Side-chain swaps in a nanobody against a TfoX domain protein

The target is the TfoX N-terminal domain-containing protein from Dehalogenimonas.

Target sequence: MKWEKCSTELSATLAAATAGSPAQKRMMFGCPAYFINDNMVTGVHQSNIILRLSEADRRSMFKEFDEAAPFEPFSGRSMKEYLALPAVVSDNSTVFQSWLSKAFG

Starting nanobody, numbered sequentially rather than by an antibody scheme: QVQLQESGGGLVQAGGSLRLSCAASGSISIDHIMGWYRQAPGKEREFVAAITRVGYTDYADSVKGRFTISRDNAKNTVYLQMNSLKPEDTAVYYCAVQRFLRASPDYWGQGTQVTVSS

Computed backbone of the complex, before any changes:
Amino acid sequence: MKWEKCSTELSATLAAATAGSPAQKRMMFGCPAYFINDNMVTGVHQSNIILRLSEADRRSMFKEFDEAAPFEPFSGRSMKEYLALPAVVSDNSTVFQSWLSKAFG
Amino acid sequence: QVQLQESGGGLVQAGGSLRLSCAASGSISIDHIMGWYRQAPGKEREFVAAITRVGYTDYADSVKGRFTISRDNAKNTVYLQMNSLKPEDTAVYYCAVQRFLRASPDYWGQGTQVTVSS
Repeated sequence: MKWEKCSTELSATLAAATAGSPAQKRMMFGCPAYFINDNMVTGVHQSNIILRLSEADRRSMFKEFDEAAPFEPFSGRSMKEYLALPAVVSDNSTVFQSWLSKAFG
Repeated sequence: QVQLQESGGGLVQAGGSLRLSCAASGSISIDHIMGWYRQAPGKEREFVAAITRVGYTDYADSVKGRFTISRDNAKNTVYLQMNSLKPEDTAVYYCAVQRFLRASPDYWGQGTQVTVSS
């Protein structure tokens, strides 16, 4: 079985947005993931940018964006600290940068 | 706690094959990745291959097409089939377990020596 291919467009977007950051980039199962202190802070999975956010920030995202989703790369197992950004966020550079800064913050 | 026991290393001529095994004891969850790393003398330990519990695989470019990782969930064991071996594959091979979203493994085996003679 193969991991579903992640968006090349989102991969390029995230590479540009993380340029100059202290995060360490790794390709994991063919998709980019960015790490600080051994934890992924952001990455691409299928058609979504994934962010690690505080519980308060995750709650705010779910209140503001109906399309936001928990990150669940394995059926039945949600990755508690992470969420999948909806397209309405990742397609808006200003909104995206604001949320990305919270993942680094 | 997870304990890892490698086996199957040895000496083989270039072009030959070896099959490494790694048996894991203890709790392995669905978000654990099992895999193999290797370290040649004077070099940093490098990624070789990984497999998820549901069967997704990942490989270093240097071994794609020659190495195959697989697992037997009933035995909690992963295998590395190494074909078309080259002298540059000579290294200590380490079995490793990590959580999916962590940068580095949580558990390592003791390592098994693979030596490929020209």

All structures and binding outcomes here are computed predictions, not experimental measurements.

The first trial is p.Tyr56Arg + p.Pro105Tyr. In the binder, Tyr56 of CDR2 lies against target Met1, Lys2 and Trp3, while Pro105 of CDR3 has no stable contact. The variant is a weaker predicted hit than the parent sequence, meaning the best design so far. Arg56 keeps only Trp3, and Tyr105 grazes target Arg26. Salt bridges to target Arg77 and Asp38 disappear elsewhere, which may contribute.

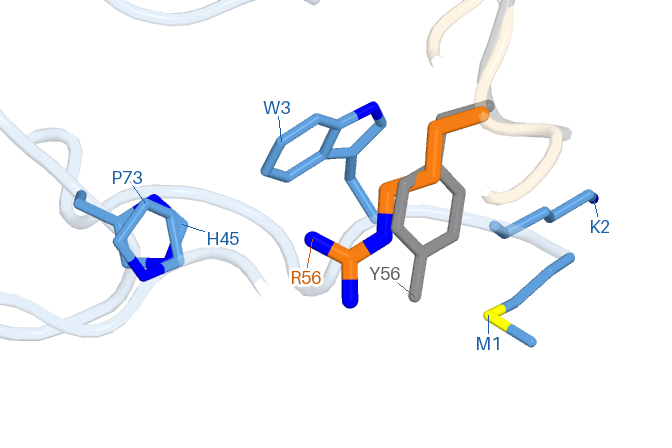
The p.Tyr56Arg swap, with the old side chain gray, the new one orange, and target residues including Met1, Lys2 and Trp3 blue. Only one of the repeated predictions is pictured each time, with dashes for its possible hydrogen bonds; the text counts only contacts that most of the models share.

Next, p.Phe100Tyr alters a CDR3 ring nestled among target Trp3, Phe29, Phe71, Pro73 and Phe74. This form is predicted to perform on a par with the parent sequence, which is kept. Tyrosine meets the same neighbours, suggesting that this aromatic patch accommodates a hydroxyl without rewarding it.

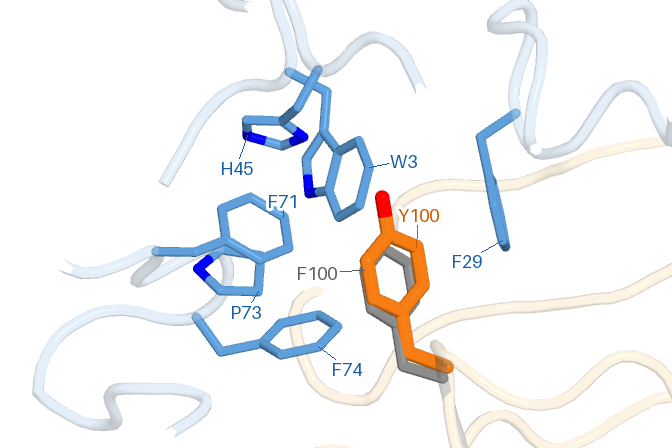
The p.Phe100Tyr swap among target Trp3, Phe29, Phe71, Pro73 and Phe74.

In p.Asp58Asn + p.Ser104Tyr, both original residues make hydrogen bonds: binder Asp58 (CDR2) to the backbone of target Phe29, which it also rests against, and binder Ser104 (CDR3) to target Asp38. The modelled affinity trails far behind that of the parent sequence. No reliable bound arrangement emerges, so disruption of those bonds is only a possible cause.

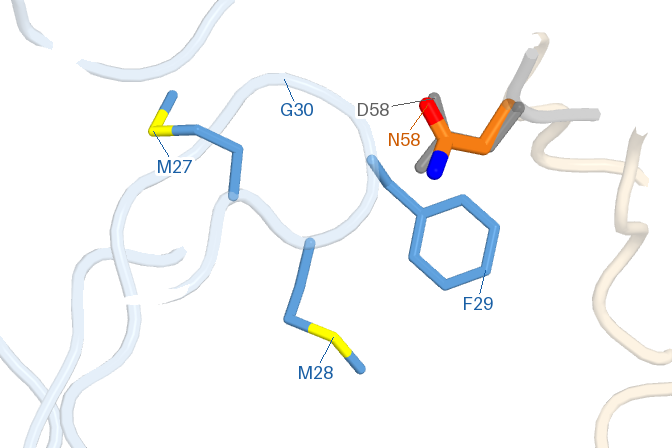
The p.Asp58Asn swap beside target Met28, Phe29 and Gly30.

The pair p.Asp58Arg + p.Ser104Thr replaces the same partners of target Phe29 and Asp38. It is expected to make the binder far inferior to the parent sequence. Again the complex cannot be placed with confidence. Threonine retains a hydroxyl, so the charge reversal is the likelier culprit, though neither swap is tested alone.

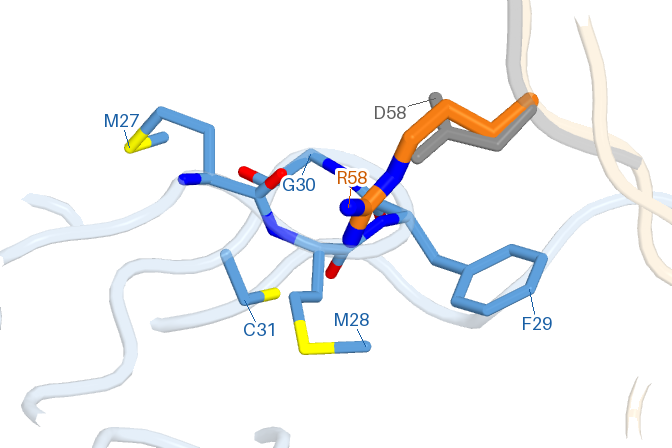
The p.Asp58Arg swap, laid onto the parent's pose, near target Met28, Phe29 and Gly30.

With p.Arg102Ser + p.Ser104Tyr, the binder changes CDR3 residues that hydrogen-bond to target Asp38, Arg102 also forming a salt bridge. In predicted binding, this is a step backward from the parent sequence. Ser102 merely brushes target Phe35 and Asp38, and Tyr104 skims target Gln24, Arg26, Asn37 and Asp38. Such loose contacts probably cannot replace directed polar bonds.

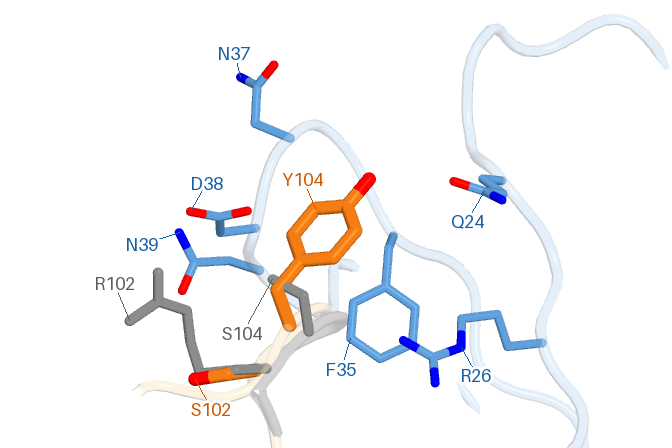
The p.Arg102Ser + p.Ser104Tyr swaps near target Arg26, Phe35 and Asp38.

The next trial, p.Arg102Lys + p.Ala103Leu, changes that salt-bridging arginine and the adjacent alanine, which touches target Phe35 and Asp38 and bonds through its backbone to target Arg26 and Asp38. This binder is a stronger predicted hit and becomes the parent sequence. Lys102 gives up the salt bridge but stays against Asp38 and hydrogen-bonds to target Asn39. Leu103 preserves alanine's contacts and adds packing against Arg26. Either the new bond or the extra buried surface could explain the gain.

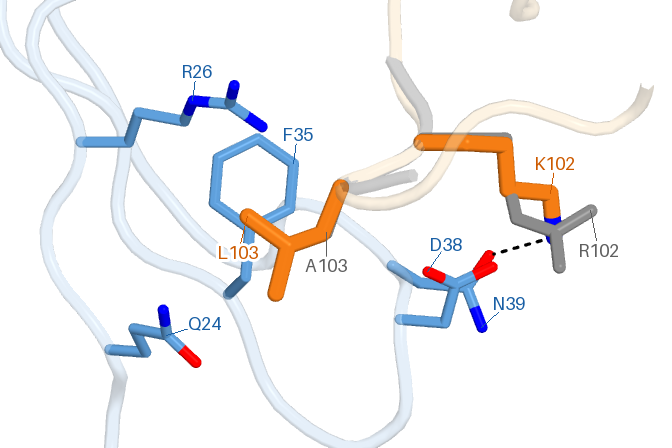
The p.Arg102Lys + p.Ala103Leu swaps with target Arg26, Phe35, Asp38 and Asn39.

In p.Thr57Asn + p.Leu101Asp, binder Thr57 only grazes target Phe29, whereas binder Leu101 (CDR3) sits among target Met40, Phe71, Met79 and Tyr82 and shares a backbone hydrogen bond with Met40. This form is computed to perform about as well as the parent sequence, which stays. Asn57 remains peripheral. Asp101 loses Phe71 and approaches the like-charged target Glu81, but keeps the backbone bond and hydrogen-bonds to Tyr82, perhaps in compensation.

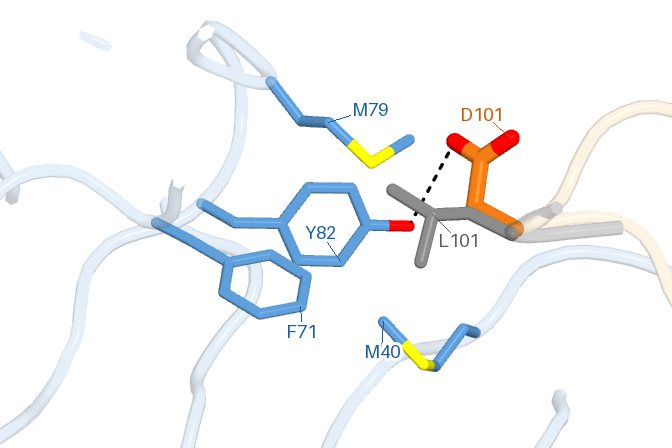
The p.Leu101Asp swap among target Met40, Phe71, Met79 and Tyr82.

The swaps p.Leu101Phe + p.Leu103Ala enlarge that same leucine and shorten the one lying against target Arg26, Phe35 and Asp38. The predicted affinity trails that of the parent sequence. Backbone bonds survive, but Phe101 no longer packs against target Met40 or Phe71, nor Ala103 against Arg26. Poorer packing is a plausible cause, even though binder Phe100 picks up target Met28.

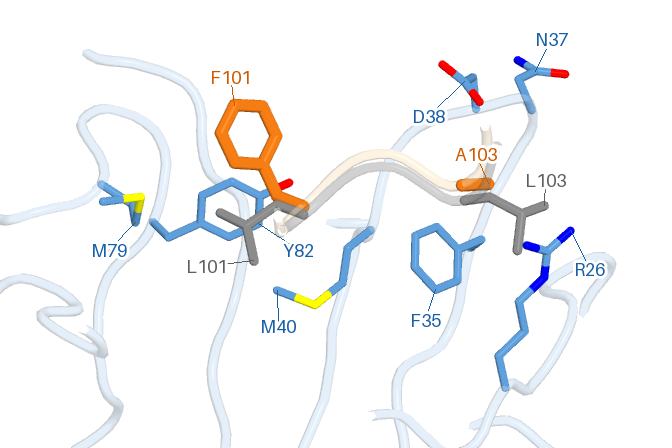
The p.Leu101Phe + p.Leu103Ala swaps with target Arg26, Phe35, Met40 and Tyr82.

Next comes p.Ile33Leu + p.Ser104Pro. Binder Ile33, in CDR1, leans on target Phe29, and Ser104 bonds to target Asp38 through both backbone and side chain. The pair is predicted to leave the binder far inferior to the parent sequence. There is no trustworthy complex to inspect, but proline lacks both the amide hydrogen and the hydroxyl that serine offers Asp38, which may matter.

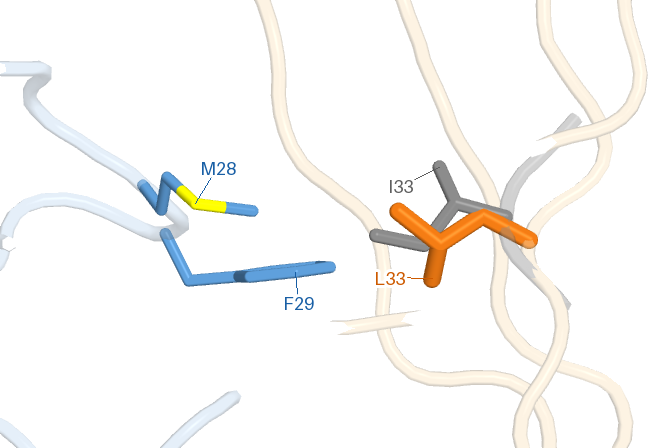
The p.Ile33Leu swap beside target Met28 and Phe29.

The trial p.Phe100Met + p.Leu101Asn replaces the ring now touching target Trp3, Phe71, Pro73 and Phe74, along with the leucine beside target Met40. In modelled binding it is neither a gain nor a loss, and the parent sequence stands. Both positions lose Phe71, but Met100 holds the ring's other partners and Asn101 keeps the backbone bond to Met40. A flexible hydrophobic chain apparently can stand in for the ring.

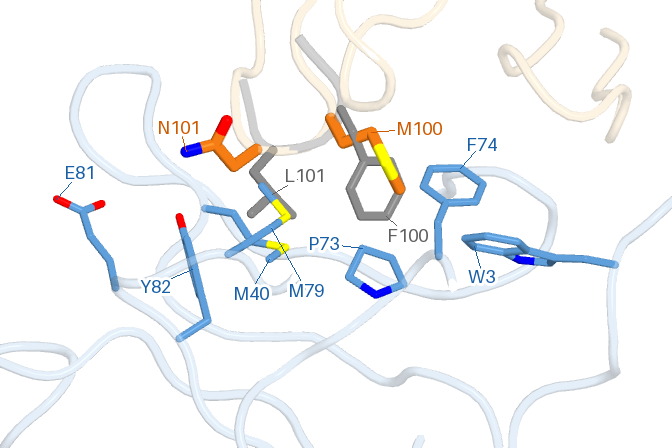
The p.Phe100Met + p.Leu101Asn swaps near target Trp3, Met40, Phe74 and Tyr82.

In p.Asp31Asn + p.Phe100Pro, the same ring changes together with binder Asp31 (CDR1), which touches target Phe74 and Met79 and forms a salt bridge with target Arg77. The result is a weaker predicted hit than the parent sequence. Asn31 retains only Phe74, Pro100 reaches just Phe74 and Met79, and binder Ile30 slips off Phe74. Lost charge pairing and reduced hydrophobic coverage may both contribute.

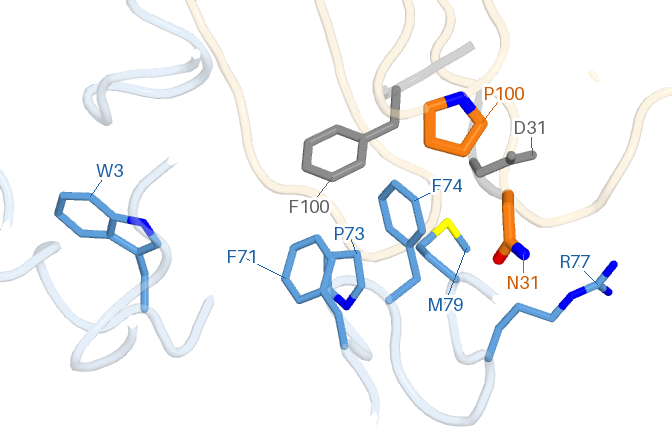
The p.Asp31Asn + p.Phe100Pro swaps with target Trp3, Phe74, Arg77 and Met79.

The pair p.Ile33Met + p.Tyr56Arg alters the isoleucine on target Phe29 and the tyrosine along target Met1, Lys2 and Trp3, now also bonded to the Met1 backbone. This form is expected to perform on a par with the parent sequence and is not retained. Met33 keeps Phe29, and Arg56 touches Trp3 and Phe29. Elsewhere, binder Leu103 gains target Gln24 while binder Asp31 loses target Phe74, so the changes may balance.

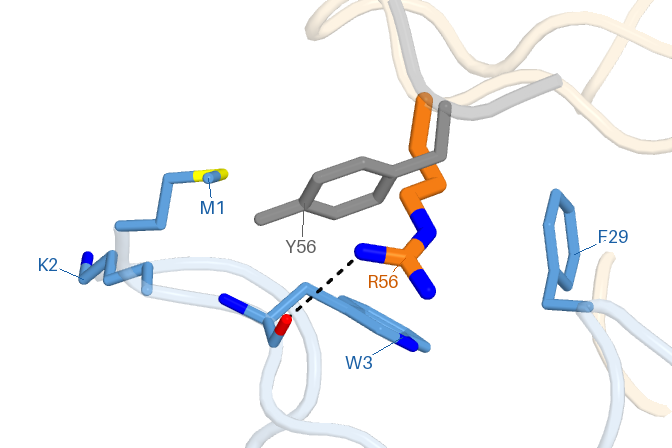
The p.Tyr56Arg swap near target Met1, Lys2, Trp3 and Phe29.

The single swap p.Leu103Asp puts a charge where leucine meets target Arg26, Phe35 and Asp38. Its computed affinity falls below that of the parent sequence. Asp103 keeps the backbone bonds and gains a salt bridge to Arg26, but lies near the negative Asp38. Repulsion and the cost of stripping water from a carboxylate probably outweigh the new bridge.

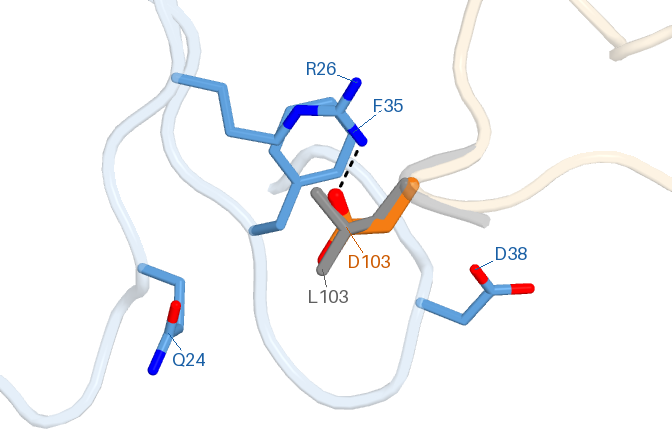
The p.Leu103Asp swap among target Gln24, Arg26, Phe35 and Asp38.

With p.Tyr56Phe + p.Asp58Gly, the binder changes side chains that hydrogen-bond to the backbones of target Met1 and Phe29, respectively. Predicted binding is far inferior to that of the parent sequence. Phe56 still lies along target Met1, Lys2 and Trp3, Gly58 hardly reaches Phe29, and both bonds vanish. Since Arg56 also lacks the Met1 bond without so large a penalty, suspicion falls on losing Asp58.

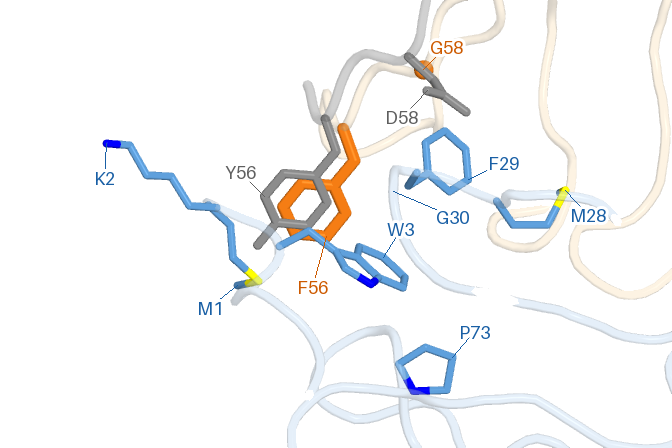
The p.Tyr56Phe + p.Asp58Gly swaps with target Met1, Trp3 and Phe29.

The swaps p.Tyr56Phe + p.Asp58Tyr revisit those partners of target Met1 and Phe29. In modelled binding, they are a large step backward from the parent sequence. The binder's placement is too uncertain to read contacts from, but bulk at position 58 seems no substitute for aspartate.

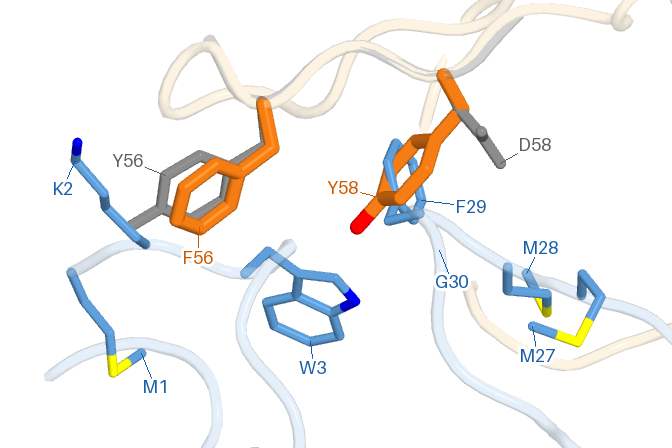
The p.Tyr56Phe + p.Asp58Tyr swaps, laid onto the parent's pose, near target Met1, Trp3 and Phe29.

Next, p.Tyr56Lys + p.Leu101Gly replaces the tyrosine at the target's N terminus and the leucine among target Met40, Phe71, Met79 and Tyr82. The variant is a comparable predicted hit, leaving the parent sequence unchanged. Lys56 shifts to target Phe29, and Gly101 keeps only the backbone bond to Met40. Binder Phe100 gains Met79, while the salt bridge to target Arg77 is lost. Position 101 appears to work mainly through its backbone.

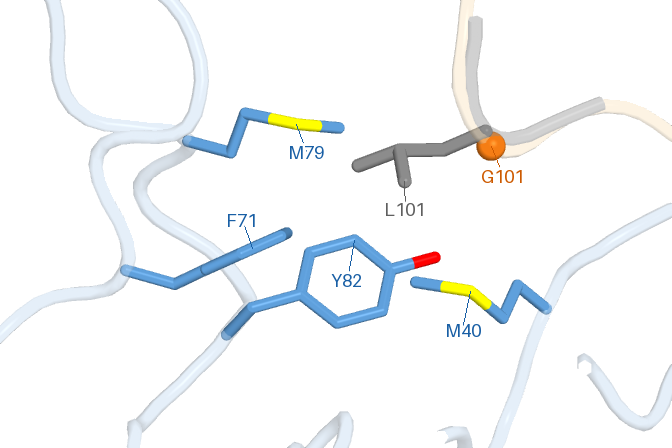
The p.Leu101Gly swap with target Met40, Phe71, Met79 and Tyr82.

In p.Asp58Glu + p.Leu101Tyr, the aspartate bonded to target Phe29 lengthens and the leucine beside target Met40 becomes aromatic. The predicted affinity falls far short of the parent sequence's. Glu58 keeps aspartate's contacts, while Tyr101 keeps its backbone bond but loses packing against target Met40 and Phe71. These contacts do not explain so large a drop.

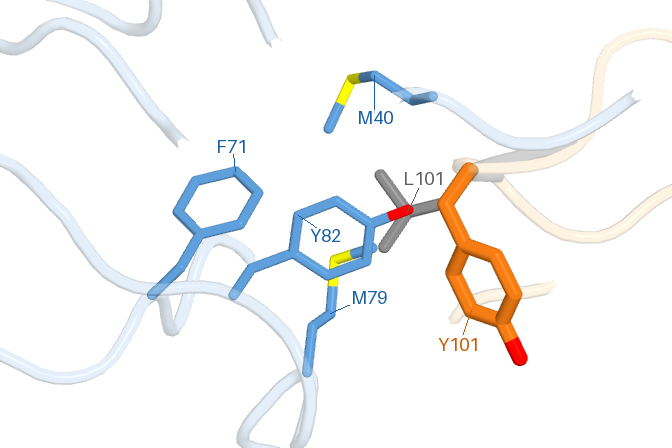
The p.Leu101Tyr swap among target Met40, Phe71, Met79 and Tyr82.

The swap p.Thr52Gln changes a CDR2 residue resting on target Phe29. This form is predicted to perform better than the parent sequence and takes its place. Gln52 still touches Phe29, and binder Leu103 loses its backbone bond to target Arg26. The gain belongs to this swap alone, although the contacts offer no explanation.

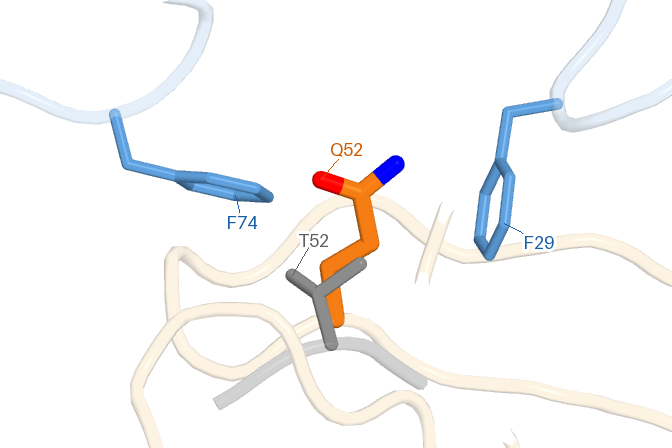
The p.Thr52Gln swap beside target Phe29 and Phe74.

In p.Tyr56His, the outgoing tyrosine now lies against target Trp3 and hydrogen-bonds to its backbone. The modelled affinity roughly equals that of the parent sequence, which is kept. His56 touches Trp3 without the bond, suggesting that the bond adds little.

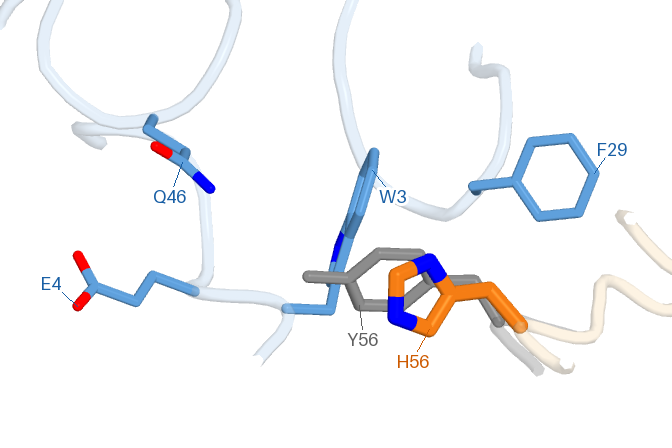
The p.Tyr56His swap near target Trp3, Glu4, Phe29 and Gln46.

The best design overall carries p.Thr52Gln + p.Arg102Lys + p.Ala103Leu. It is predicted to bind far better than the starting nanobody, with moderate confidence in the modelled interface.

Final sequence: QVQLQESGGGLVQAGGSLRLSCAASGSISIDHIMGWYRQAPGKEREFVAAIQRVGYTDYADSVKGRFTISRDNAKNTVYLQMNSLKPEDTAVYYCAVQRFLKLSPDYWGQGTQVTVSS

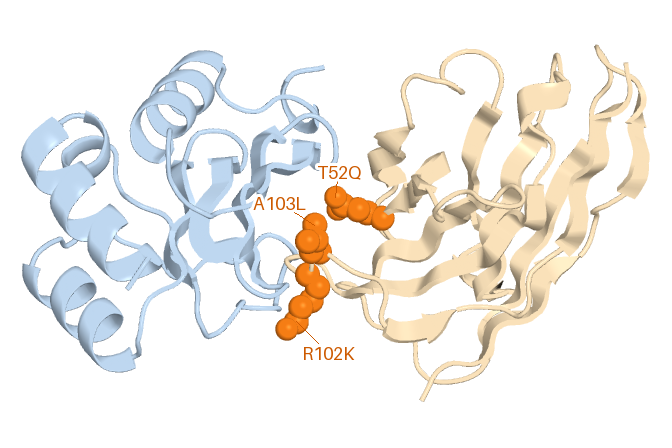
The final complex, with the target pale blue, the binder pale orange and side chains that differ from the start as orange spheres.

The predictions favor a binder whose CDR3 backbone bonds to target Met40 and Asp38, with a sizeable hydrophobic residue at position 100 against target Pro73 and Phe74. Phenylalanine, tyrosine and methionine all serve there, whereas the proline variant fares worse. Binder Lys102 and Leu103 are favored as a pair against target Asn39, Arg26 and Phe35, and aspartate at 103 is best avoided. In CDR1, Ile30 and Asp31 cover target Phe74 and Arg77.

Around target Phe29, the predictions favor binder Gln52, a hydrophobic residue at 33, and Asp58. Every variant replacing Asp58 fares far worse, even with glutamate, and every variant replacing binder Ser104 also loses ground. Those swaps always come paired with another, so keeping both short polar residues is a cautious inference. Binder positions 56 and 101 accept more varied chemistry, although aromatic rings at 101 appear only in designs with weaker predicted binding.